The target is Killer protein from Betaproteobacteria.

Target sequence: MVKTFRHKGLQKFFESGSLAGVQPHHAARLRMQLAALDTAQEIEDMSIPGFRLHPLKGREKGRWSIWVNGSWRLTFEFRDGDAYVLDYEDYH

Starting antibody Fv, with heavy and light chains each numbered sequentially: VH: QVQLVQSGAEVKKPGSSVKVSCKAFGGFINSFSISWVRQAPGQGLEWMGRIITSKDTINYAQKFQGRVTLIADKSTNTAYMELSSLRSEDTAVYYCAGFNNLLPDGPGSIWGQGTMVTVSS VL: DIQMTQSPSSLSASVGDRVTITCRASQGIDDGLAWYQQKPEKAPKSLIYAASILASGVPSRFSGSGSGTDFTLTISSLQPEDFATYYCQQNDSDPSTFGGGTKVEIK

Predicted complex (target, then binder):
């Protein structure tokens, strides 16, 4: 289950469908990625072709990243079938 | 298709409480943000509060703060709204409404059929 | 709290007419606006989310526009089943709030 967010715009998108805080052309992909994350039981369920799942290092250790589009990433902590501290970041 | 089915009509005395249920069929209640909305006879829609079931986050309208309690019970697949210290102006139809942005057909909101609550002495 | 001013409160129209209903928010709400249709003694039915996104199963003659404070619901060619009361709702900020409604009647 998707549980908590760091990114407020992504949170509004998840909770109400608002596009104000996300790139509008990412909406379909974000819905697909969030649906996969909401149903994942273990992190390996997110090893989906094109998602480019990988663990983060250093200060971000304990977090995972998946590729949205271009320089954009969806990042999160995952434990016991739940996703936490979701962020939506532009990695220029 | 997911459906929300509410409990039946109730007649209550002033000062008592009412607990309206909202059961999900064909889906899981914890996949929704559940809002409670009431409509007095001949009047518009009034938002009472919202529970985000995945986060256990609850927000109430200030008018109802202290009188309304929202509950989501995933074991029974049912949401509840309890309103205490009833008065005649609480006579209304009470609706539950579920929203989910991740539905296969796109963002969707589904409404229960409504529950008439009549408060009379 | 964010107040929603909906206008007109009622209108009369004929089948085939273009109908326009407006909502104004007392402060900016970005795209955080939904539209609902309600028939007598029925639950509201969702029409529009995020100001302009058509809900599943809603006919394409319905459209929503606007952002910030000024929002419009348009019915491009009114049908017999469209005679109802319409409500806007802001869901940008809790407490969420509804407009006062617009009753669309047969002329």
């Amino acid at each position: 289950m998707v549980k908590t967010f760091r990114h407020k715009g992504l949170q509004k998108f998840f909770e109400s469908g608002s596009l104000a805080g996300v790139q509008p052309h990412h909406a379909a992909r974000l819905r697909m990625q969030l649906a996969a994350l909401d149903t994942a039981q273990e992190i390996e369920d997110m090893s989906i072709p094109g998602f480019r799942l990988h663990p983060l290092k250093g200060r971000e250790k304990g977090r995972w990243s998946i590729w949205v589009n271009g320089s954009w990433r969806l990042t999160f902590e995952f434990r016991d079938g739940d996703a936490y501290v979701l962020d939506y970041e532009d990695y220029h | 298709q997911v459906q929300l089915v509410q409990s039946g009509a109730e007649v209550k005395k002033p000062g008592s409480s009412v607990k309206v249920s909202c059961k999900a069929f064909g889906g899981f209640i914890n996949s929704f943000s559940i809002s409670w909305v009431r409509q007095a006879p001949g009047q518009g829609l009034e938002w009472m509060g919202r529970i985000i079931t995945s986060k256990d986050t609850i927000n109430y309208a200030q008018k109802f703060q202290g009188r309304v309690t929202l509950i989501a019970d995933k074991s029974t697949n049912t949401a509840y709204m309890e309103l205490s210290s009833l008065r005649s102006e609480d006579t209304a139809v009470y609706y539950c409404a579920g929203f989910n942005n991740l539905l296969p057909d796109g963002p969707g909101s589904i409404w229960g059929q409504g529950t008439m609550v009549t408060v009379s002495s | 709290d964010i107040q929603m001013t909906q206008s007109p409160s009622s209108l009369s129209a004929s089948v085939g007419d273009r109908v326009t209903i407006t909502c104004r928010a007392s402060q900016g709400i970005d795209d955080g606006l939904a539209w609902y249709q309600q028939k007598p003694e029925k639950a509201p039915k969702s029409l529009i989310y995020a100001a302009s996104i058509l809900a599943s199963g809603v006919p394409s003659r319905f459209s929503g526009s606007g952002s910030g404070t000024d929002f419009t619901l348009t019915i491009s060619s009114l049908q017999p089943e469209d005679f109802a009361t319409y409500y806007c709702q802001q869901n940008d900020s809790d407490p969420s709030t509804f407009g006062g409604g617009t009753k669309v009647e047969i002329k």

Every structure and every effect on binding described here comes from computation, with no experiment behind it.

The first step pairs heavy Leu103Glu, in CDR-H3, with light Ile53Tyr, in CDR-L2. Leu103 has no lasting contact with the target, and Ile53 only grazes target Leu19. The variant is predicted to bind worse, so the starting design remains the parent sequence. Tyr53 does settle against Leu19, but Glu103 finds no partner and light Asp92 loses its backbone hydrogen bond to target Lys12. Either mutation could be responsible.

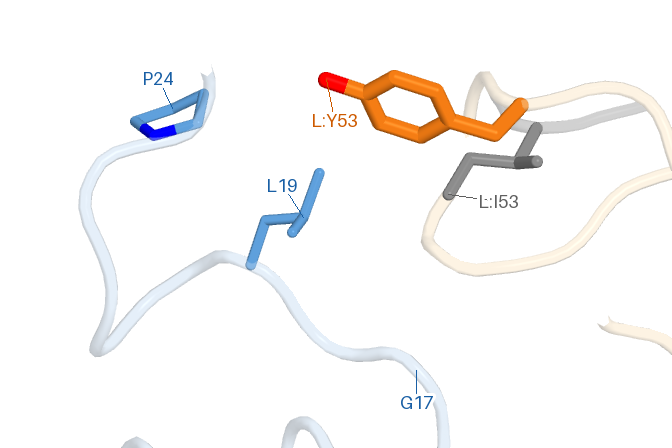
Light Ile53Tyr near target Gly17, Leu19 and Pro24, with the old side chain in gray, the new one in orange and target residues in blue. Throughout, dashed lines are the polar contacts of just the one model drawn; the discussion ignores those that don't recur across predictions.

Next comes heavy Pro104Val, at a CDR-H3 position with no regular target contact. The prediction is essentially unchanged, and the mutation is set aside. Valine does not engage the target either, and the loop appears not to need proline's rigidity here.

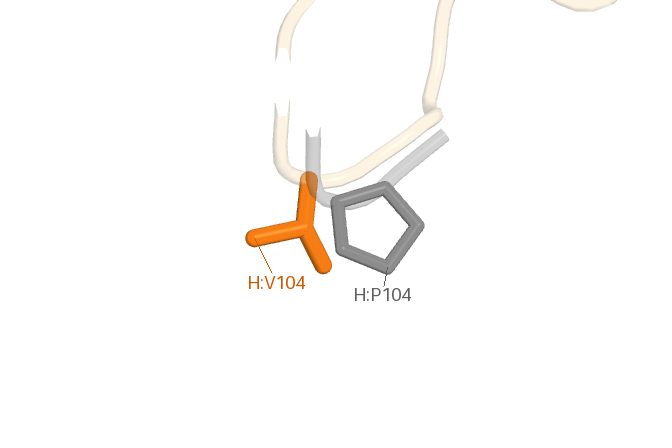
Heavy Pro104Val, with no target residue near enough to draw.

Step 3 combines heavy Phe99Arg and light Asp31Leu. Phe99, in CDR-H3, rests against target Glu15 and Ser16 at the end of a helix. Asp31, in CDR-L1, hydrogen-bonds to Ser18 and the Leu19 backbone in the loop that follows. This pair comes out far behind in the prediction and is dropped. The complex cannot be modelled reliably, so the new contacts are unknown. Leucine's side chain cannot hydrogen-bond and arginine is a poor substitute for an aromatic ring, so both are plausible causes.

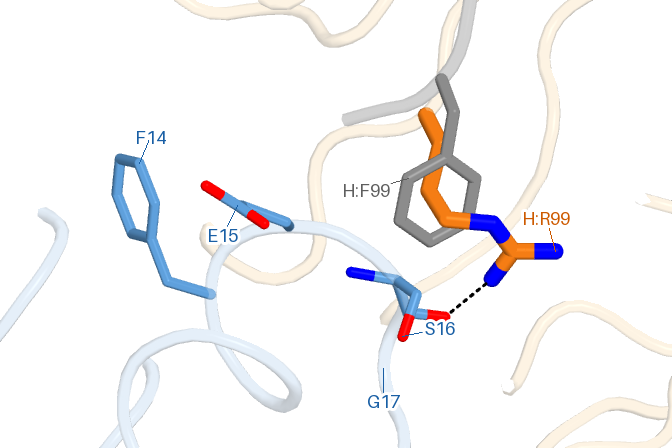
Heavy Phe99Arg with target Phe14, Glu15, Ser16 and Gly17.

Heavy Asn30Ser shortens a CDR-H1 residue that just brushes target Met1. Predicted binding stays level, and the parent sequence stands. Serine brushes Met1 in the same way, suggesting that little depends on this contact.

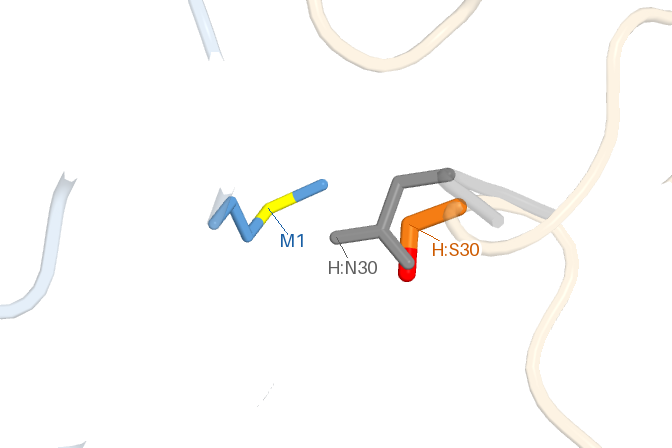
Heavy Asn30Ser beside target Met1.

Step 5 tries heavy Lys55Leu together with heavy Pro104Val. Lys55, in CDR-H2, lies against target Lys3 and forms a salt bridge with Glu15, while Pro104 has no steady partner. The variant is predicted to bind better and becomes the parent sequence, with both mutations kept. Leu55 gives up the salt bridge but nestles among Lys3, Phe5, Phe14 and Glu15. Val104 still makes no regular contact and was neutral alone, so leucine probably supplies the gain. The two aromatic rings and the carbon stretches of the charged side chains seem to offer a patch better suited to a hydrophobic residue.

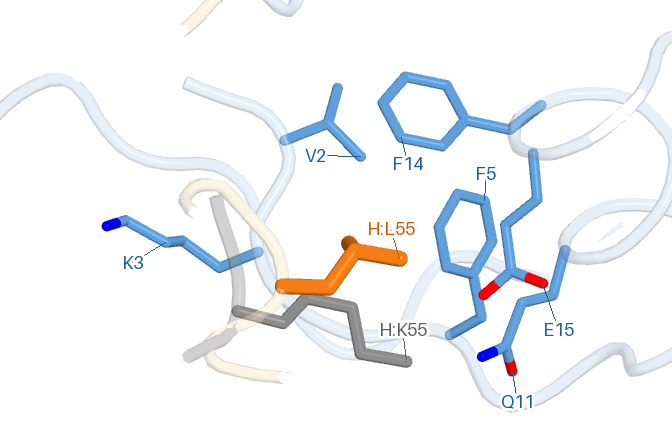
Heavy Lys55Leu among target Val2, Lys3, Phe5, Gln11, Phe14 and Glu15.

Heavy Phe99His swaps the ring lying on target Glu15 and Ser16 for a smaller, more polar one. In the prediction it falls far behind the parent sequence and is discarded. His99 keeps contact with Ser16 and hydrogen-bonds to the Glu15 backbone, but heavy Asn101 and Pro107 both stop packing against target Arg31. Phenylalanine may help hold CDR-H3 in shape as well as cover the target, a job the new hydrogen bond would not replace.

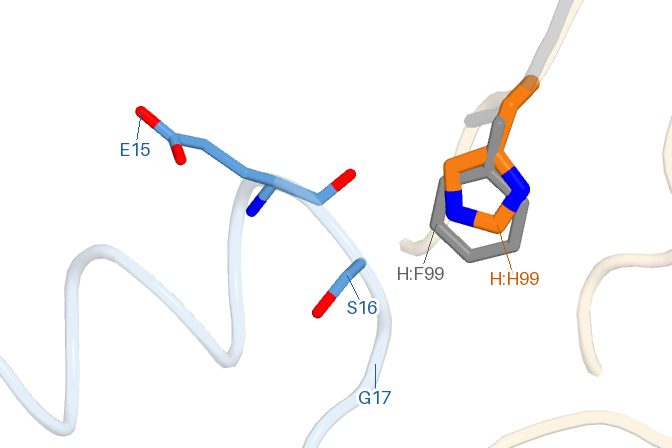
Heavy Phe99His with target Glu15, Ser16 and Gly17.

Step 7 introduces two tyrosines, heavy Ser54Tyr and Leu102Tyr. Ser54, in CDR-H2, lightly touches target Met1, Val2, Lys3 and Phe14. Leu102, in CDR-H3, sits between Phe14 and the helix carrying Arg31, Leu34, Ala35 and Asp38. Predicted binding is much worse, and neither mutation is kept. No dependable structure emerges. Tyrosine may be too large for the space that Leu102 fills, though crowding at position 54 cannot be excluded.

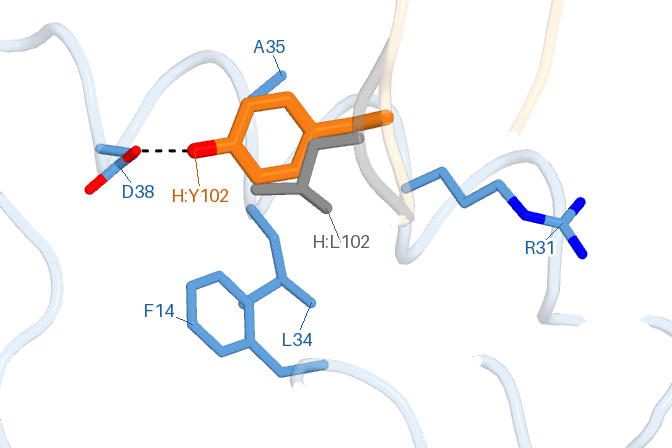
Heavy Leu102Tyr with target Phe14, Arg31, Leu34, Ala35 and Asp38.

The next step joins heavy Ser54Arg to light Tyr49Phe. Ser54 skims the target's N-terminus and Phe14, and Tyr49, a framework residue, leans on target Gly17. The pair is predicted to bind worse, leaving the parent sequence in place. Arg54 reaches Phe14 and forms a salt bridge with Asp38, but Phe49 leaves Gly17 and only grazes Ser16. A salt bridge between heavy Arg50 and target Glu15 also disappears. The cost may lie in fitting arginine in or in removing the tyrosine hydroxyl.

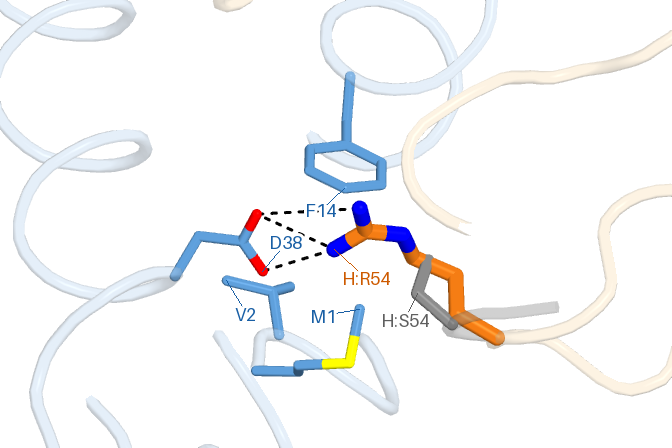
Heavy Ser54Arg with target Met1, Val2, Phe14 and Asp38.

Step 9 changes two residues that have no consistent target contact, through heavy Ser31Arg in CDR-H1 and light Asp94Thr in CDR-L3. This variant comes out ahead in the prediction, and both mutations enter the parent sequence. Heavy Arg31 lies against target Met1 and Asp38, forming a salt bridge with Asp38 and a hydrogen bond to its backbone. Thr94 stays out of contact, and the bridge from heavy Arg50 to target Glu15 is lost here too. A long, positive side chain reaching an acidic one is the likelier explanation, although neither mutation is tested alone.

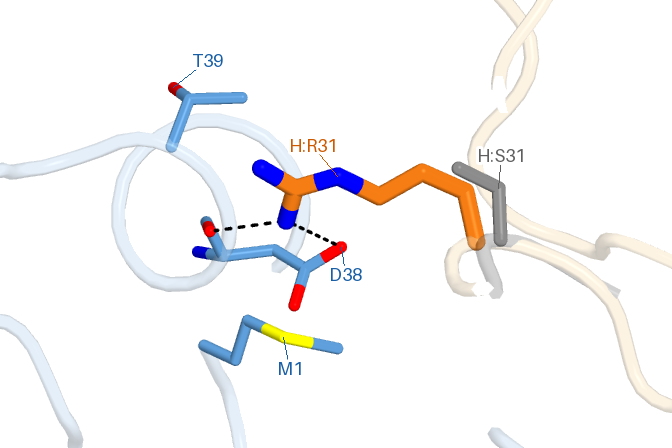
Heavy Ser31Arg with target Met1, Asp38 and Thr39.

Heavy Leu55Phe now arrives with light Asn91Glu. Leu55 occupies the patch of target Lys3, Phe5, Phe14 and Glu15, while Asn91, in CDR-L3, has only a glancing contact with Ser16. The variant is predicted to bind far worse and is not retained. Neither new residue holds on to the target. Heavy Asn101 and Pro107 also lose their packing on target Arg31, with Asn101 now touching Gly17. Such scattered changes suggest a shift in how the antibody sits, which could stem from the larger ring, the new charge or both.

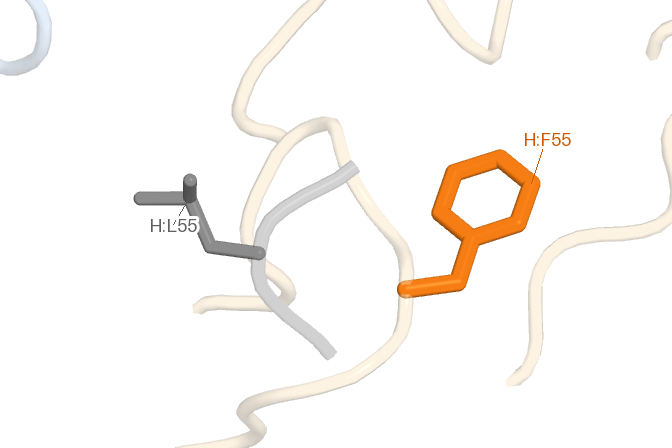
Heavy Leu55Phe, with the earlier binder overlaid on the new pose and no target residue within drawing range.

Step 11 makes two CDR-H3 mutations, heavy Asn101Glu and Pro107Thr. Asn101 hydrogen-bonds to the backbone of target Phe13 and, through its own backbone, to target Arg31, against which both it and Pro107 rest. The prediction puts this pair far behind, and the parent sequence holds. The binding geometry is too uncertain to read. Asparagine's amide can donate a hydrogen bond to a backbone carbonyl and glutamate's carboxylate cannot, which makes position 101 a suspect, but replacing proline could also disturb the loop.

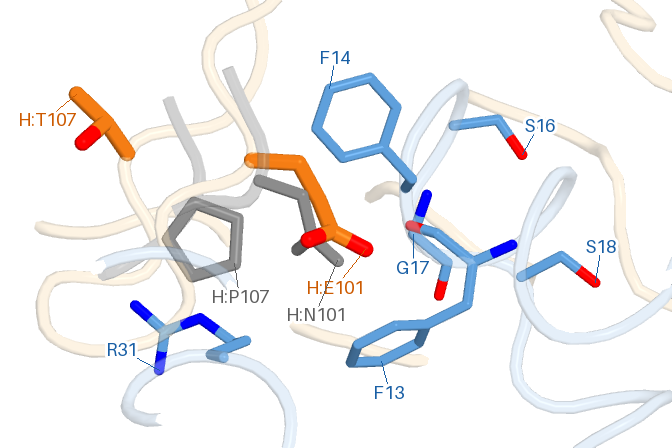
Heavy Asn101Glu and Pro107Thr, overlaid on the earlier design's pose, with target Phe13, Phe14, Ser16, Gly17, Ser18 and Arg31.

Heavy Leu103Gln and Pro107Tyr follow in the same loop. In the current parent sequence, the Leu103 backbone hydrogen-bonds to target Arg31 and Pro107 lies against that arginine. Predicted binding hardly moves, so neither is adopted. Gln103 only skims the arginine and Tyr107 has no stable contact, while heavy Asn101 trades its packing on Arg31 for a new hydrogen bond to it and a contact with Gly17. Proline is evidently dispensable here, which points further toward Asn101Glu as the trouble in step 11.

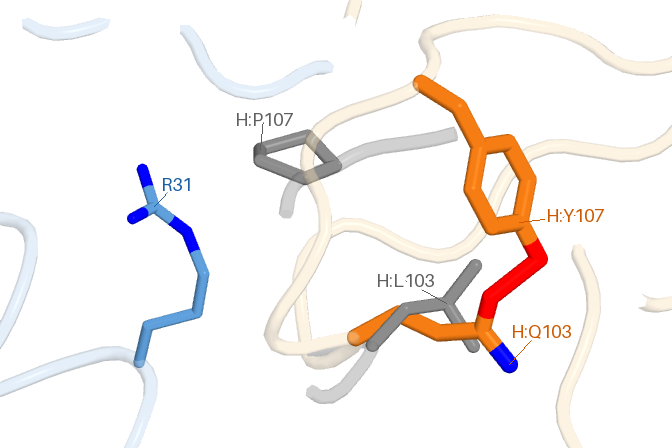
Heavy Leu103Gln and Pro107Tyr beside target Arg31.

Step 13 tests heavy Arg31Lys with heavy Leu103Lys. Heavy Arg31 touches target Met1 and pairs with Asp38, and the Leu103 backbone bonds to the target's own Arg31. The variant draws level in the prediction, and the parent sequence is unchanged. Lys31 preserves the salt bridge and the hydrogen bond to the Asp38 backbone, though not the packing, and Lys103 makes no lasting contact. A positive charge that reaches Asp38 seems to matter more than which residue delivers it.

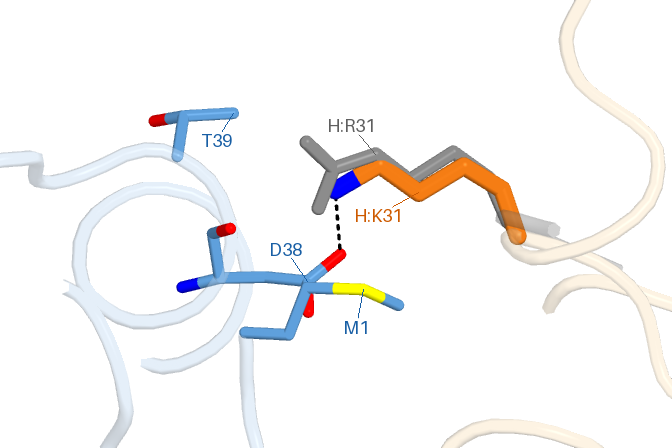
Heavy Arg31Lys with target Met1, Asp38 and Thr39.

Heavy Ser54Arg and Leu55Phe are then tried together, replacing the serine that grazes the target's N-terminus and the leucine on Lys3, Phe5, Phe14 and Glu15. The combination is predicted to bind worse and is left behind. This time Phe55 keeps leucine's partners, so the ring can fit. Arg54 touches Met1 and Phe14, hydrogen-bonds to the Val2 backbone and forms a salt bridge with Asp38. However, heavy Arg31 stops packing on Asp38, and heavy Ile52 comes off Glu15. The larger residues may gain their contacts at their neighbors' expense, with two arginines competing for one aspartate.

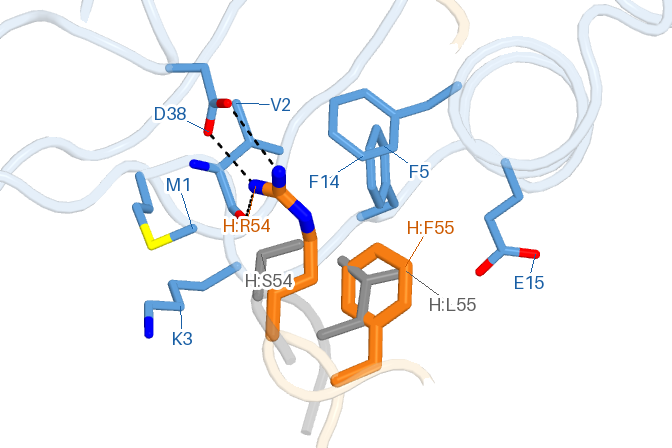
Heavy Leu55Phe and Ser54Arg with target Met1, Val2, Lys3, Phe5, Phe14, Glu15 and Asp38.

Heavy Gly106Gln adds a side chain at a CDR-H3 position that only brushes target Arg31. It comes out ahead in the prediction and joins the parent sequence. Gln106 itself has no steady target contact. Instead, heavy Val104 now rests on target Arg31 and Asn101 on Gly17, while Leu103 and Pro107 give up their hold on the arginine. Replacing a flexible glycine may favor a different loop shape, but the contacts alone do not explain the gain.

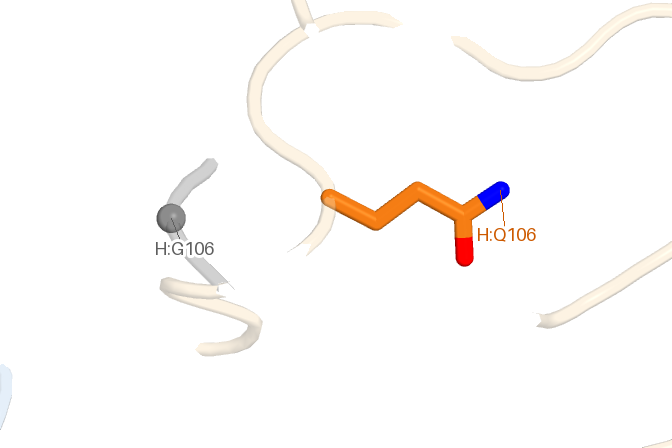
Heavy Gly106Gln, with the earlier binder overlaid on the new pose and no target residue close enough to show.

Step 16 is heavy Leu55His, which places a polar ring where leucine meets target Lys3, Phe5, Phe14 and Glu15. The variant is predicted to bind worse, so leucine stays. His55 touches Lys3 and hydrogen-bonds to its backbone but loses the rest of the patch, and heavy Arg31 no longer packs on Asp38. As with the original lysine, a polar interaction appears to be worth less here than covering the target's phenylalanines.

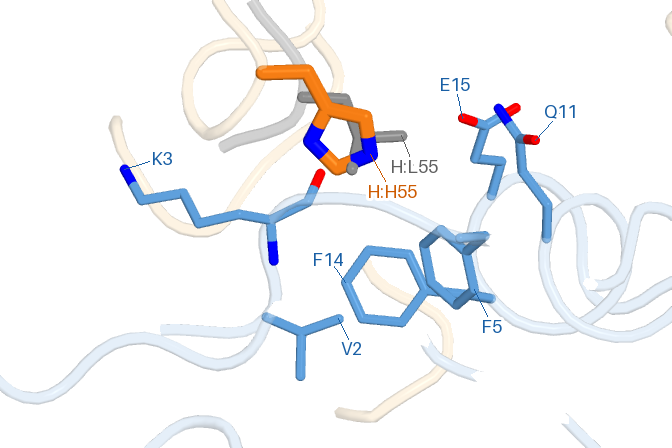
Heavy Leu55His among target Val2, Lys3, Phe5, Gln11, Phe14 and Glu15.

Heavy Ile52Arg is paired with light Asp92Glu. Ile52, in CDR-H2, rests on target Glu15, and Asp92, in CDR-L3, forms a salt bridge with Lys12. The prediction shows no real difference, and the parent sequence is retained. Arg52 lies on Phe14 without pairing with Glu15. Glu92 keeps the bridge to Lys12, and light Asp30 adds another, while heavy Arg31 loses packing on Asp38 and light Tyr49 leaves Gly17. The gains and losses may simply cancel.

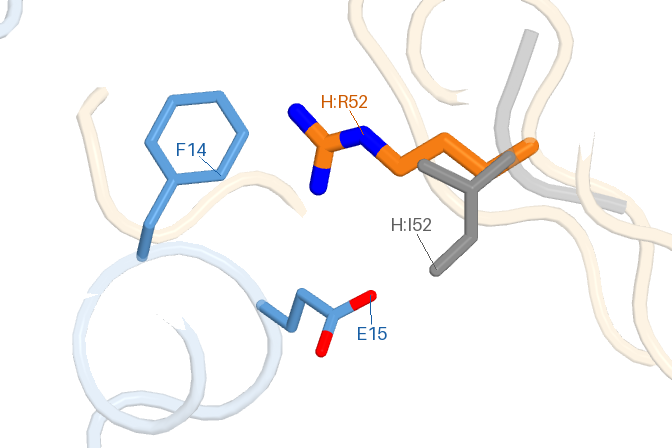
Heavy Ile52Arg with target Phe14 and Glu15.

The best design is the one from step 15, carrying heavy Ser31Arg, Lys55Leu, Pro104Val and Gly106Gln, plus light Asp94Thr. Its interface is modelled with confidence, and it is predicted to bind far better than the starting antibody.

Final sequence: VH: QVQLVQSGAEVKKPGSSVKVSCKAFGGFINRFSISWVRQAPGQGLEWMGRIITSLDTINYAQKFQGRVTLIADKSTNTAYMELSSLRSEDTAVYYCAGFNNLLVDQPGSIWGQGTMVTVSS VL: DIQMTQSPSSLSASVGDRVTITCRASQGIDDGLAWYQQKPEKAPKSLIYAASILASGVPSRFSGSGSGTDFTLTISSLQPEDFATYYCQQNDSTPSTFGGGTKVEIK

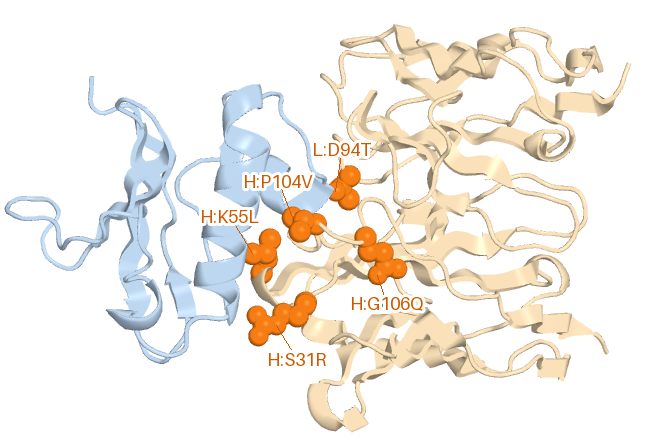
The whole final complex, with the target in pale blue, the binder in pale orange and side chains that differ from the start as orange spheres.

Against this target, the predictions favor a hydrophobic core built from the heavy chain: leucine at 55 over target Phe5 and Phe14, phenylalanine at 99 on Glu15 and Ser16, and leucine at 102 between Phe14 and the neighboring helix. Around it they favor a long, positive residue at heavy 31 to meet target Asp38, and asparagine at heavy 101 to bond with the Phe13 backbone. Glutamine is preferred to glycine at heavy 106, apparently for an indirect reason, while heavy 103 and 107 tolerate some substitution.

On the light chain, the favored design keeps Asp31 bonded to target Ser18 and Leu19, Tyr49 on Gly17, and an acidic residue at 92 opposite Lys12. Like the roles of heavy Asn101 and Leu102, these are inferred from contacts and paired mutations.

The predictions argue most directly against histidine at heavy 55 or 99. They also disfavor every tested combination with a bulky residue at heavy 54 or phenylalanine at heavy 55. A new hydrogen bond or salt bridge seems to be a poor bargain on this surface when it costs packing that is already in place.